User: The target is the putative HTH-type transcriptional regulator YgaV from Desulfuromonadia: MTVEMPNEAVFRQQALILRILGHPVRLRIVAGLSGRCSCVKEIWECLGLPQAVVSQHLKVMKDNGILEARRDGTRVCYSLRNPQLAEMVKLLPLDR

The starting antibody Fv, with its heavy chain (HC) and light chain (LC) each numbered sequentially: VH: QVKLVESGGGVVQPGRSLRLSCEASGFTFSFKEMHWVRQAPGKGLEWVAVIMWNGRIKYYADSVKGRFTISRDNSKNTVFMQMDSLRAEDTAVYYCHRMDWVGGEMDTYWGQGTLVTVSS VL: DIQMTQSPSTLSASVGDRVTITCRASQSVYDFLAWYQQKAGKAPKLLIYKASNLQSGVPSRFSGSGSETDFTLTISSLQPDDVATYYCQQYKNPAETFGQGTKVEIK

A model of the two together, with the target as the first chain:
Amino acid sequence: MTVEMPNEAVFRQQALILRILGHPVRLRIVAGLSGRCSCVKEIWECLGLPQAVVSQHLKVMKDNGILEARRDGTRVCYSLRNPQLAEMVKLLPLDR
Amino acid sequence: QVKLVESGGGVVQPGRSLRLSCEASGFTFSFKEMHWVRQAPGKGLEWVAVIMWNGRIKYYADSVKGRFTISRDNSKNTVFMQMDSLRAEDTAVYYCHRMDWVGGEMDTYWGQGTLVTVSS
Amino acid sequence: DIQMTQSPSTLSASVGDRVTITCRASQSVYDFLAWYQQKAGKAPKLLIYKASNLQSGVPSRFSGSGSETDFTLTISSLQPDDVATYYCQQYKNPAETFGQGTKVEIK
């Protein structure tokens, strides 16, 4: 039997989102995405990383509700599900 | 606050070149795509070019492809557009532009524009 | 590039009329569509983003609807201050293409 804190499920979910964003590649993806959909090729070319590496990060972010994927012809494109995450990341001193 | 300032416009003859600059401040420039949009006198808005945040990925409107080159210098927070082989139909006010999330909603930023006139 | 086609090119209506402007994309842009208002000699002003979200400070008589390829901007009761040219713009792709514009006039 455990004592449940108020709003424990909400805090657990938000903590998971922050843990997922606690990776250099995933931070760069959130910082670089605008309000539009970005194709996988654009993302890994902008990052300068192999497609397989970027695809794994995108999958982790999608599976955890940070990104949503949409088919655009034969390509997959990603956008932020919650624009609040982009605003949060902008508070970080990433250009210093 | 976000500020975009364009410069480099002027009057030139067809076939000549101009270089436009857009100096940016008030945001994390290195992580944002930046656009040029133009508007000919009495005409509509026409998207011209975009440069992605690492400076290597660029897209151009068909009307300028092969003649215009967009570039950026992230150390100076500046976007450039080199316009070669200018034509009369390139006459327009050129805007530096971007969209982003601000305060939970989308917003857009435009410079004041710089006029390019191409005439004989 | 994604082609954006607006209709009509010019629209005349009386004060208080319901005005409808349509925009069609040559391929799906999902809901990554914006509407702008531009008055003579001024930079464009964002009215609506993500097809239907009203920007802060924009009068509630403006609304947007649609998704995928077909979009509509509606002014429920046209006012004199609404005389302007209106543009749709897709921002799904980095090539943020615009419609050709709709000039709205008062009769």
């Amino acid at each position: 039997m455990t004592v449940e804190m108020p709003n424990e499920a909400v805090f657990r979910q938000q903590a998971l989102i922050l843990r997922i964003l606690g990776h250099p590649v995933r931070l760069r993806i959130v910082a670089g995405l605008s309000g539009r959909c970005s194709c996988v090729k654009e993302i890994w070319e902008c990052l300068g990383l192999p497609q397989a590496v970027v695809s794994q990060h995108l999958k982790v972010m999608k599976d955890n509700g940070i990104l949503e994927a949409r088919r655009d012809g034969t390509r997959v494109c990603y956008s932020l599900r919650n624009p609040q995450l982009a605003e949060m990341v902008k508070l970080l001193p990433l250009d210093r | 606050q976000v500020k975009l300032v364009e410069s480099g416009g002027g009057v030139v003859q067809p076939g000549r070149s101009l270089r436009l600059s857009c100096e940016a401040s008030g945001f994390t420039f290195s992580f944002k795509e930046m656009h040029w949009v133009r508007q000919a006198p009495g005409k509509g808005l026409e998207w011209v070019a975009v440069i992605m945040w690492n400076g290597r990925i660029k897209y151009y409107a068909d009307s300028v492809k092969g003649r215009f080159t967009i570039s950026r210098d992230n150390s100076k927070n500046t976007v450039f557009m080199q316009m070669d082989s200018l034509r009369a139909e390139d006459t327009a006010v050129y805007y530096c532009h971007r969209m982003d999330w601000v305060g939970g909603e989308m917003d857009t930023y435009w410079g004041q524009g710089t006029l390019v006139t191409v005439s004989s | 590039d994604i082609q954006m086609t607006q209709s009509p090119s010019t629209l005349s209506a009386s004060v208080g009329d319901r005005v409808t402007i349509t925009c069609r994309a040559s391929q799906s842009v999902y809901d990554f569509l914006a509407w702008y208002q531009q008055k003579a000699g001024k930079a464009p002003k964002l009215l609506i983003y993500k097809a239907s979200n009203l920007q802060s400070g924009v009068p509630s008589r403006f609304s947007g609807s649609g998704s995928e390829t077909d979009f509509t901007l509606t002014i429920s009761s046209l006012q004199p201050d609404d005389v302007a040219t209106y543009y749709c713009q897709q921002y799904k792709n980095p090539a943020e293409t615009f419609g050709q514009g709709t000039k709205v006039e008062i009769k």

Every structure and outcome here comes from computational prediction, with nothing measured in a lab.

I'm deciding whether to order the LC P94I candidate. Does it bind better or worse than the starting design?

Advisor: Worse; predicted binding drops. LC P94, in CDR-L3, rests against target R36, and with isoleucine there the complex has no reliable pose. Proline restricts the backbone, so it may hold the loop in a shape that suits the target. The starting design remains our template, the best so far.

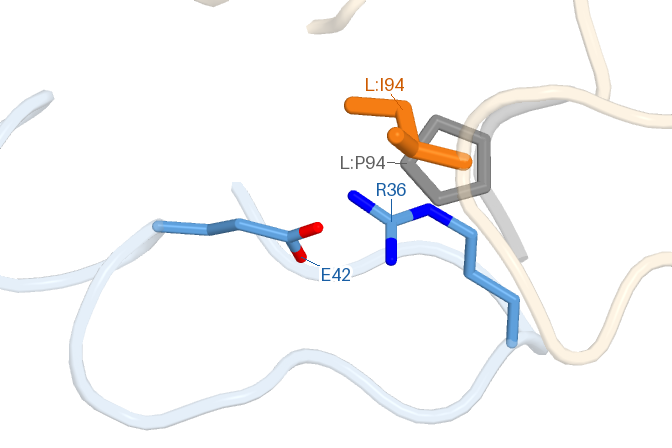
LC P94I near target R36 and E42, with the old side chain gray, the new one orange and target residues blue. Each close-up shows one of several predicted models, with close polar atoms joined by dashes; the text counts only contacts that most of the models share.

User: How is binding affected by LC Y30E+Y91K?

Advisor: Negatively, in the prediction. LC Y30 in CDR-L1 lies against target R70 and hydrogen-bonds to the R71 backbone, while LC Y91 in CDR-L3 contacts target G35 and R36. The candidate cannot be placed with confidence. Trading rings for charges may cost packing, and the lysine could repel target R36, but neither swap can be singled out.

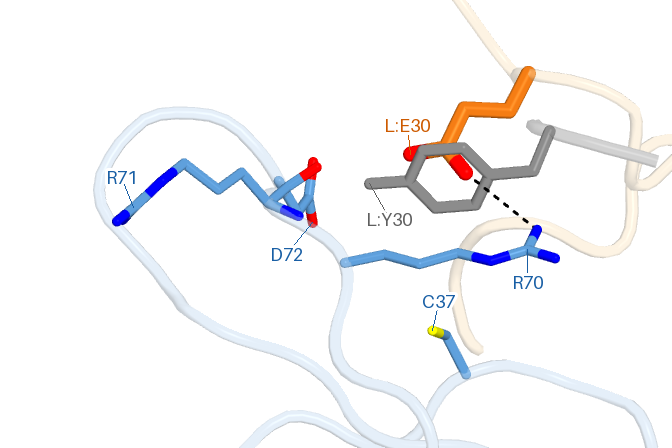
LC Y30E beside target C37, R70, R71 and D72.

User: Does HC K32Q+LC Y30W undermine what the template already does well?

Advisor: No, it builds on it, with a large predicted gain. LC W30 gives up the tyrosine's hydrogen bond but spreads across target C37, R70 and D72, a surface that plausibly suits a broad ring. In CDR-H1, HC K32 grazes target A31 and L33, whereas glutamine grazes S34 and K90, removing a positive charge near that lysine. Either swap could account for the gain, which comes despite HC W101 losing its backbone hydrogen bond to target K90. This is the new template.

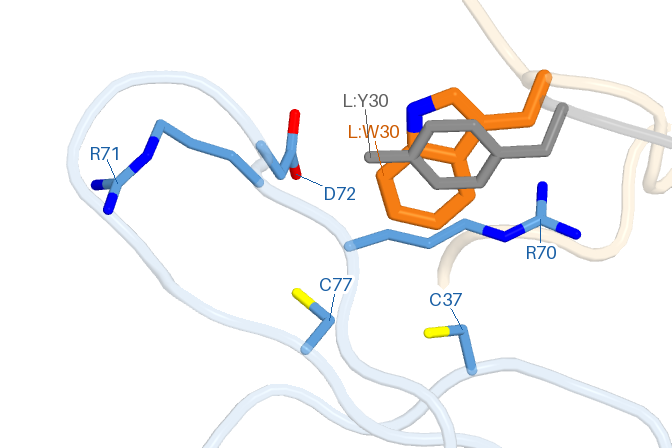
LC Y30W with target C37, R70, R71, D72 and C77.

User: What is your best estimate: does HC N54F strengthen, weaken or preserve binding?

Advisor: It strengthens it, by this estimate. HC N54 in CDR-H2 sits against target C46, and the phenylalanine only brushes R28 and C46. The benefit may be indirect: HC R56 now meets target C46, the HC F29 backbone hydrogen-bonds to target D95, and LC E96 forms a salt bridge with target R36. The swap is carried forward.

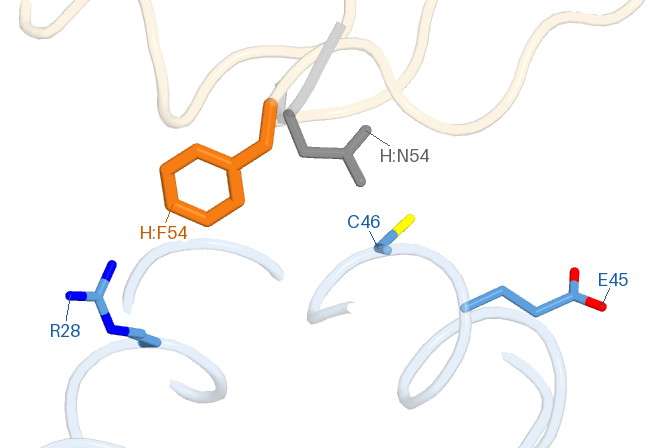
HC N54F near target R28, E45 and C46.

User: What consequence does HC S30D+LC Y91M have for binding?

Advisor: Predicted binding becomes weaker. HC S30 in CDR-H1 hydrogen-bonds to target D95, while aspartate finds no lasting partner, perhaps because the two acids repel. The neighboring HC F29 loses its bond to D95 too. LC Y91 has a backbone hydrogen bond to target R36, but methionine only skims R36 and C37. New packing by HC W101 and LC K92 apparently does not compensate.

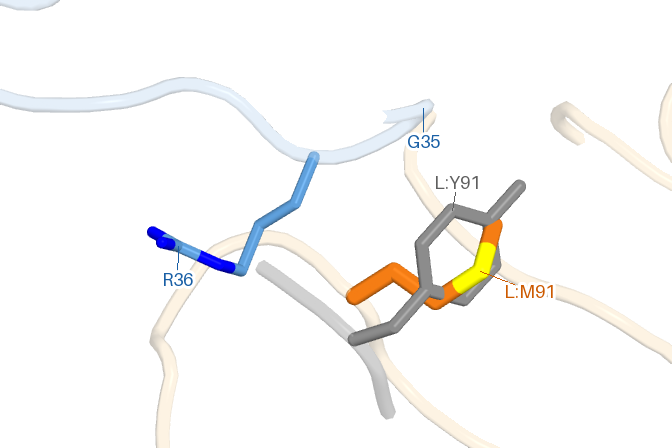
LC Y91M beside target G35 and R36.

User: Can HC V102Y+LC K92D out-bind the template?

Advisor: No, it is predicted to fall far short, with no dependable pose. HC V102 in CDR-H3 only grazes target E87, while LC K92 in CDR-L3 makes a salt bridge with target D72. Reversing that charge would put acid against acid, a plausible cause, though the bulkier tyrosine may also be hard to accommodate.

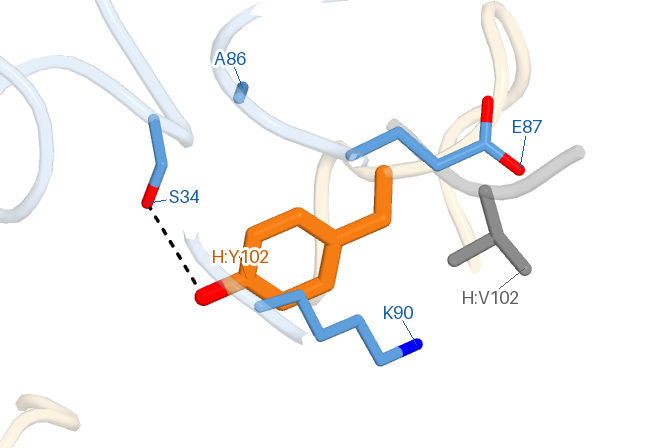
HC V102Y among target S34, A86, E87 and K90.

User: If I order HC H35F+LC F32D, should I expect better or worse binding?

Advisor: Worse; modelled binding declines. HC H35 in CDR-H1 lightly touches target R36, and LC F32 in CDR-L1 lies against R36 and C37. Neither replacement keeps a stable contact, and both the LC E96 salt bridge to target R36 and the HC R56 contact with target C46 disappear. This suggests that simply putting an acid near the arginine does not make up for disturbing its surroundings.

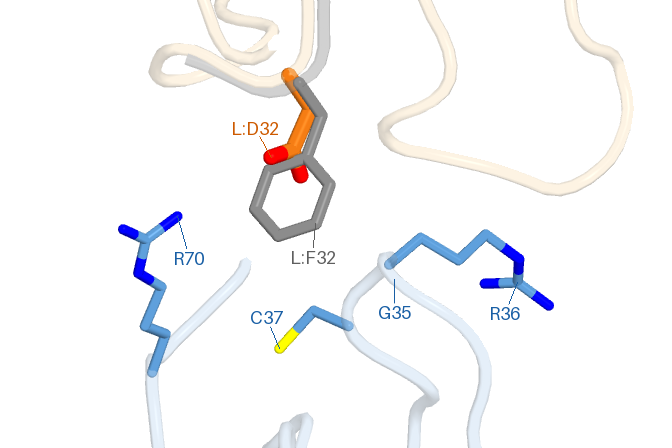
LC F32D with target G35, R36, C37 and R70.

User: What does HC F29Q do to binding?

Advisor: The predicted effect is positive. HC F29 in CDR-H1 uses its backbone to hydrogen-bond to target D95; glutamine instead leans on K90. HC T28 lets go of target D95, but HC Q32 gains a hydrogen bond to the target A31 backbone, and HC W53 adds packing against target I29 and I43. The loops seem to settle more closely onto the target's helices. This becomes the template.

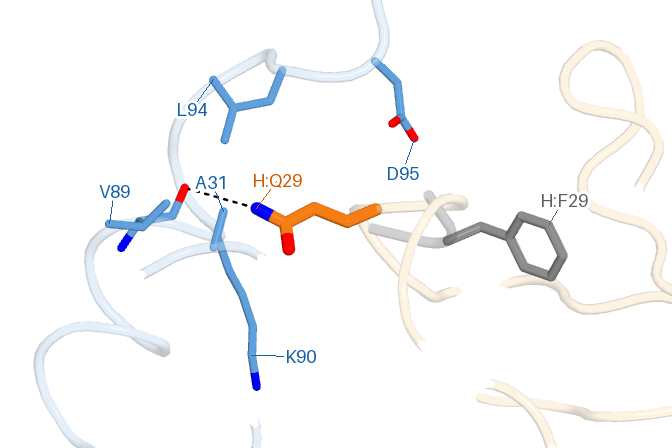
HC F29Q near target A31, V89, K90, L94 and D95, with the old binder superimposed on the new pose.

User: Does HC W53E+LC F32Y undermine the template's strengths?

Advisor: Yes, severely, according to the prediction, and the pose becomes uncertain. HC W53 in CDR-H2 covers a largely nonpolar patch of target I29, G32, I43, C46 and L47, where a charged glutamate would fit poorly. LC F32, against target R36, gains only a hydroxyl. Losing the tryptophan is the likelier cause, although the pair cannot prove it.

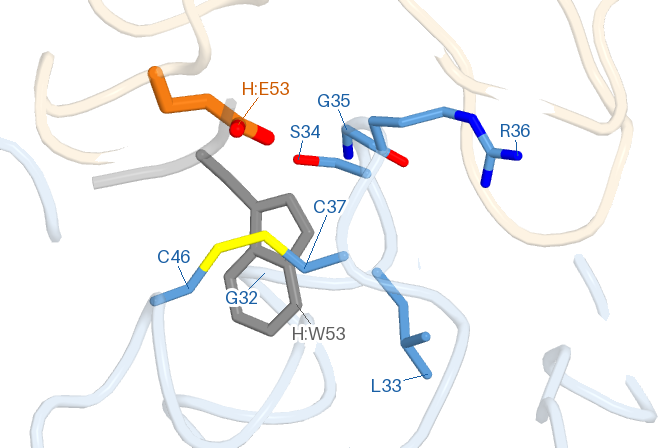
HC W53E with target G32, L33, S34, G35, R36, C37 and C46.

User: Would you estimate that HC H35D+LC N93D strengthens, weakens or preserves binding?

Advisor: It weakens it, by this estimate. HC D35 loses the histidine's light touch on target R36. LC N93 in CDR-L3 has a backbone hydrogen bond to that arginine; aspartate instead pairs with target R75 but also comes close to D72. Repulsion from that acid may offset the new salt bridge.

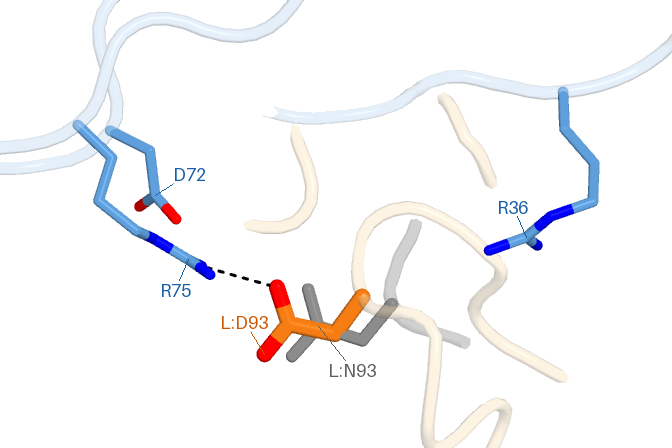
LC N93D beside target R36, D72 and R75.

User: What follows for binding from HC I57K?

Advisor: Predicted binding is essentially unchanged. Like the isoleucine, lysine at this CDR-H2 position lies along target E45 and C46, and it adds a salt bridge to E45. However, HC Y59 loses its hydrogen bond to target E42, and LC F32 its packing on target R36, so gains and losses may cancel. The template keeps isoleucine.

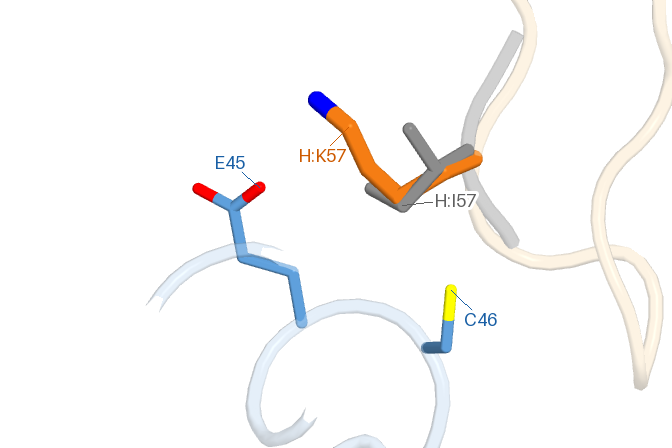
HC I57K next to target E45 and C46.

User: Can HC F54D+W101V bind more tightly than the template?

Advisor: No, it falls well short in the prediction, with no trustworthy placement. In the current template, HC F54 rests on target R28 and L47. HC W101 in CDR-H3 contacts target P83 and E87, hydrogen-bonds to E87 and reaches K90 through its backbone. Aspartate and valine are much smaller than those rings, so lost packing at either site could be responsible.

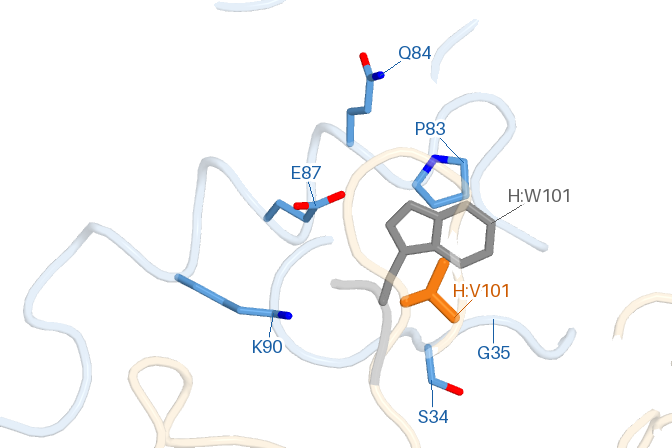
HC W101V with target S34, G35, P83, Q84, E87 and K90, the candidate overlaid on the template's pose.

User: I'm considering ordering HC D100E. Is it better or worse?

Advisor: Neither; predicted binding is about the same. HC D100 in CDR-H3 forms a salt bridge with target K90, which glutamate preserves while adding some packing. The flexible lysine seems to accept either length of acid. Aspartate stays.

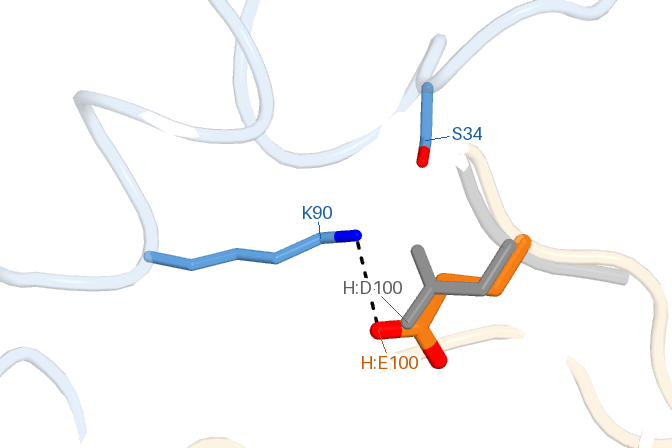
HC D100E near target S34 and K90.

User: How does binding respond to HC R56M?

Advisor: Negatively, as modelled. HC R56 in CDR-H2 touches target C46 and G48, while methionine keeps only C46. Arginine's longer reach may matter here, or its positive charge may suit the end of this target helix.

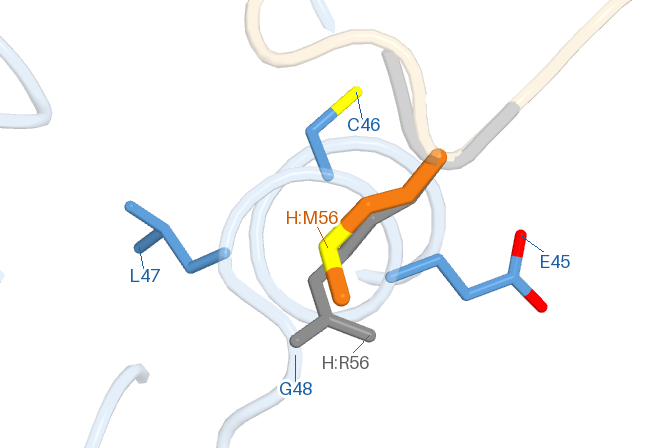
HC R56M alongside target E45, C46, L47 and G48.

User: Does HC E33S+LC A95R undercut what the template does well?

Advisor: No, it is predicted to improve on it. HC E33 in CDR-H1 gives up a salt bridge with target R36, and serine makes no persistent contact. Neither does alanine or arginine at LC 95 in CDR-L3. Elsewhere, HC D100 and the HC W101 backbone gain hydrogen bonds to target S34, and W101 also packs against it. Meanwhile, HC T28 and Y59 lose hydrogen bonds to target K90 and E42, respectively, and HC W53 leaves target I29. Better seating of CDR-H3 may explain the gain, but the contacts don't show which swap causes it. Both enter the template.

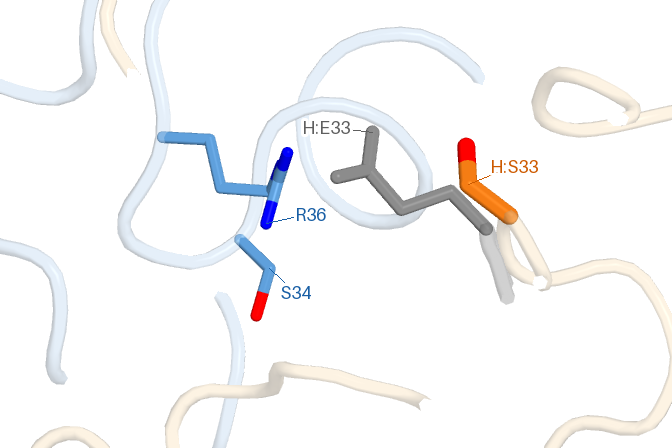
HC E33S near target S34 and R36.

User: What is your estimate for LC P94G: stronger, weaker or preserved binding?

Advisor: Weaker, by this estimate. LC P94 now rests on target E42, whereas glycine only brushes R36. HC Y59 picks up E42 and HC R56 regains target C46, evidently without making up the difference. With both a larger and a smaller replacement faring worse, proline's rigid shape looks important.

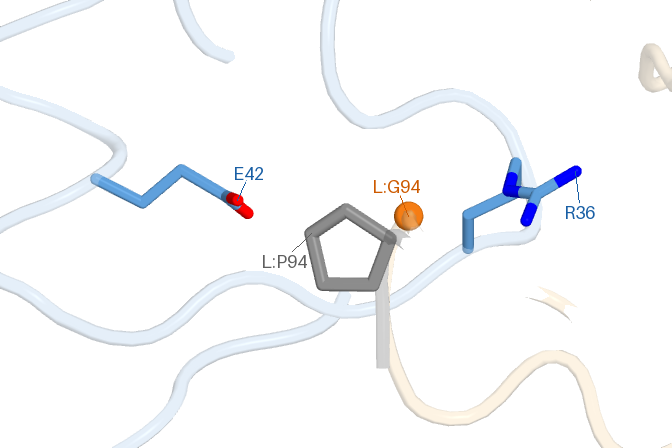
LC P94G with target R36 and E42.

User: What consequence does LC W30F have?

Advisor: Hardly any; computed binding stays level. Phenylalanine keeps the tryptophan's contacts with target C37, R70 and D72 but misses C77, and LC K92 comes near the like-charged target R75. A smaller aromatic ring appears sufficient here. The template keeps tryptophan.

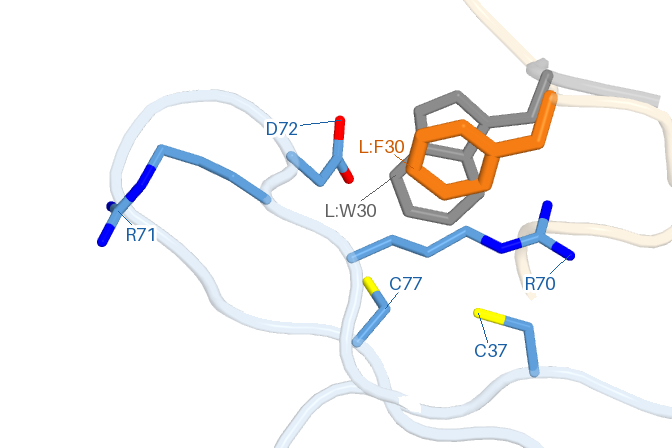
LC W30F among target C37, R70, R71, D72 and C77.

User: Which design is best overall, and what does this target want from a binder?

Advisor: The best carries HC F29Q+K32Q+E33S+N54F and LC Y30W+A95R. It has a confidently modelled interface and is predicted to bind far better than the start: VH: QVKLVESGGGVVQPGRSLRLSCEASGFTQSFQSMHWVRQAPGKGLEWVAVIMWFGRIKYYADSVKGRFTISRDNSKNTVFMQMDSLRAEDTAVYYCHRMDWVGGEMDTYWGQGTLVTVSS VL: DIQMTQSPSTLSASVGDRVTITCRASQSVWDFLAWYQQKAGKAPKLLIYKASNLQSGVPSRFSGSGSETDFTLTISSLQPDDVATYYCQQYKNPRETFGQGTKVEIK

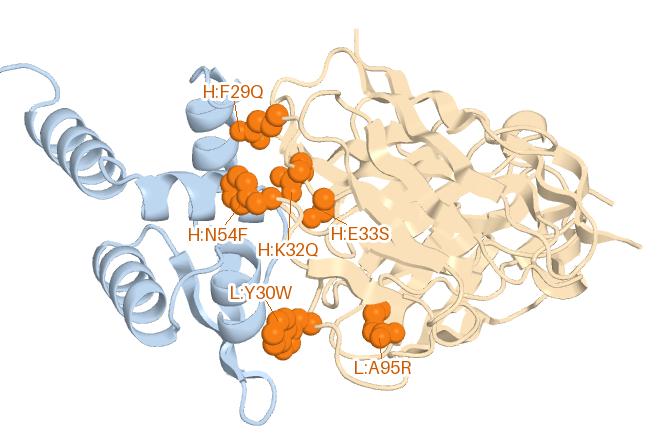
The whole final complex, with the target pale blue, the binder pale orange and side chains that differ from the start as orange spheres.

The predictions favor aromatic rings across several target patches: HC W53 on G32, I43, C46 and L47; HC F54 on R28 and L47; HC W101 on S34, G35 and P83; LC F32 on R36 and C37; and tryptophan or phenylalanine at LC 30 on C37, R70 and D72.

Around those rings, they favor matched charges: either acid at HC 100 for target K90, LC K92 for target D72, LC D31 for target R70 and LC E96 for target R36. Neutral polar residues suit CDR-H1, with HC Q29 against target K90, HC S30 bonding to target D95 and HC Q32 to the target A31 backbone. LC P94 and HC R56 are worth keeping, as single swaps at each lower predicted binding.

They argue against replacing contacting rings with charged or small side chains, and against placing acids near target D72 or D95, though that evidence comes from paired swaps. An extra salt bridge is not automatically a gain: the one from HC K57 brings no predicted benefit, and the best design does without the one from HC E33.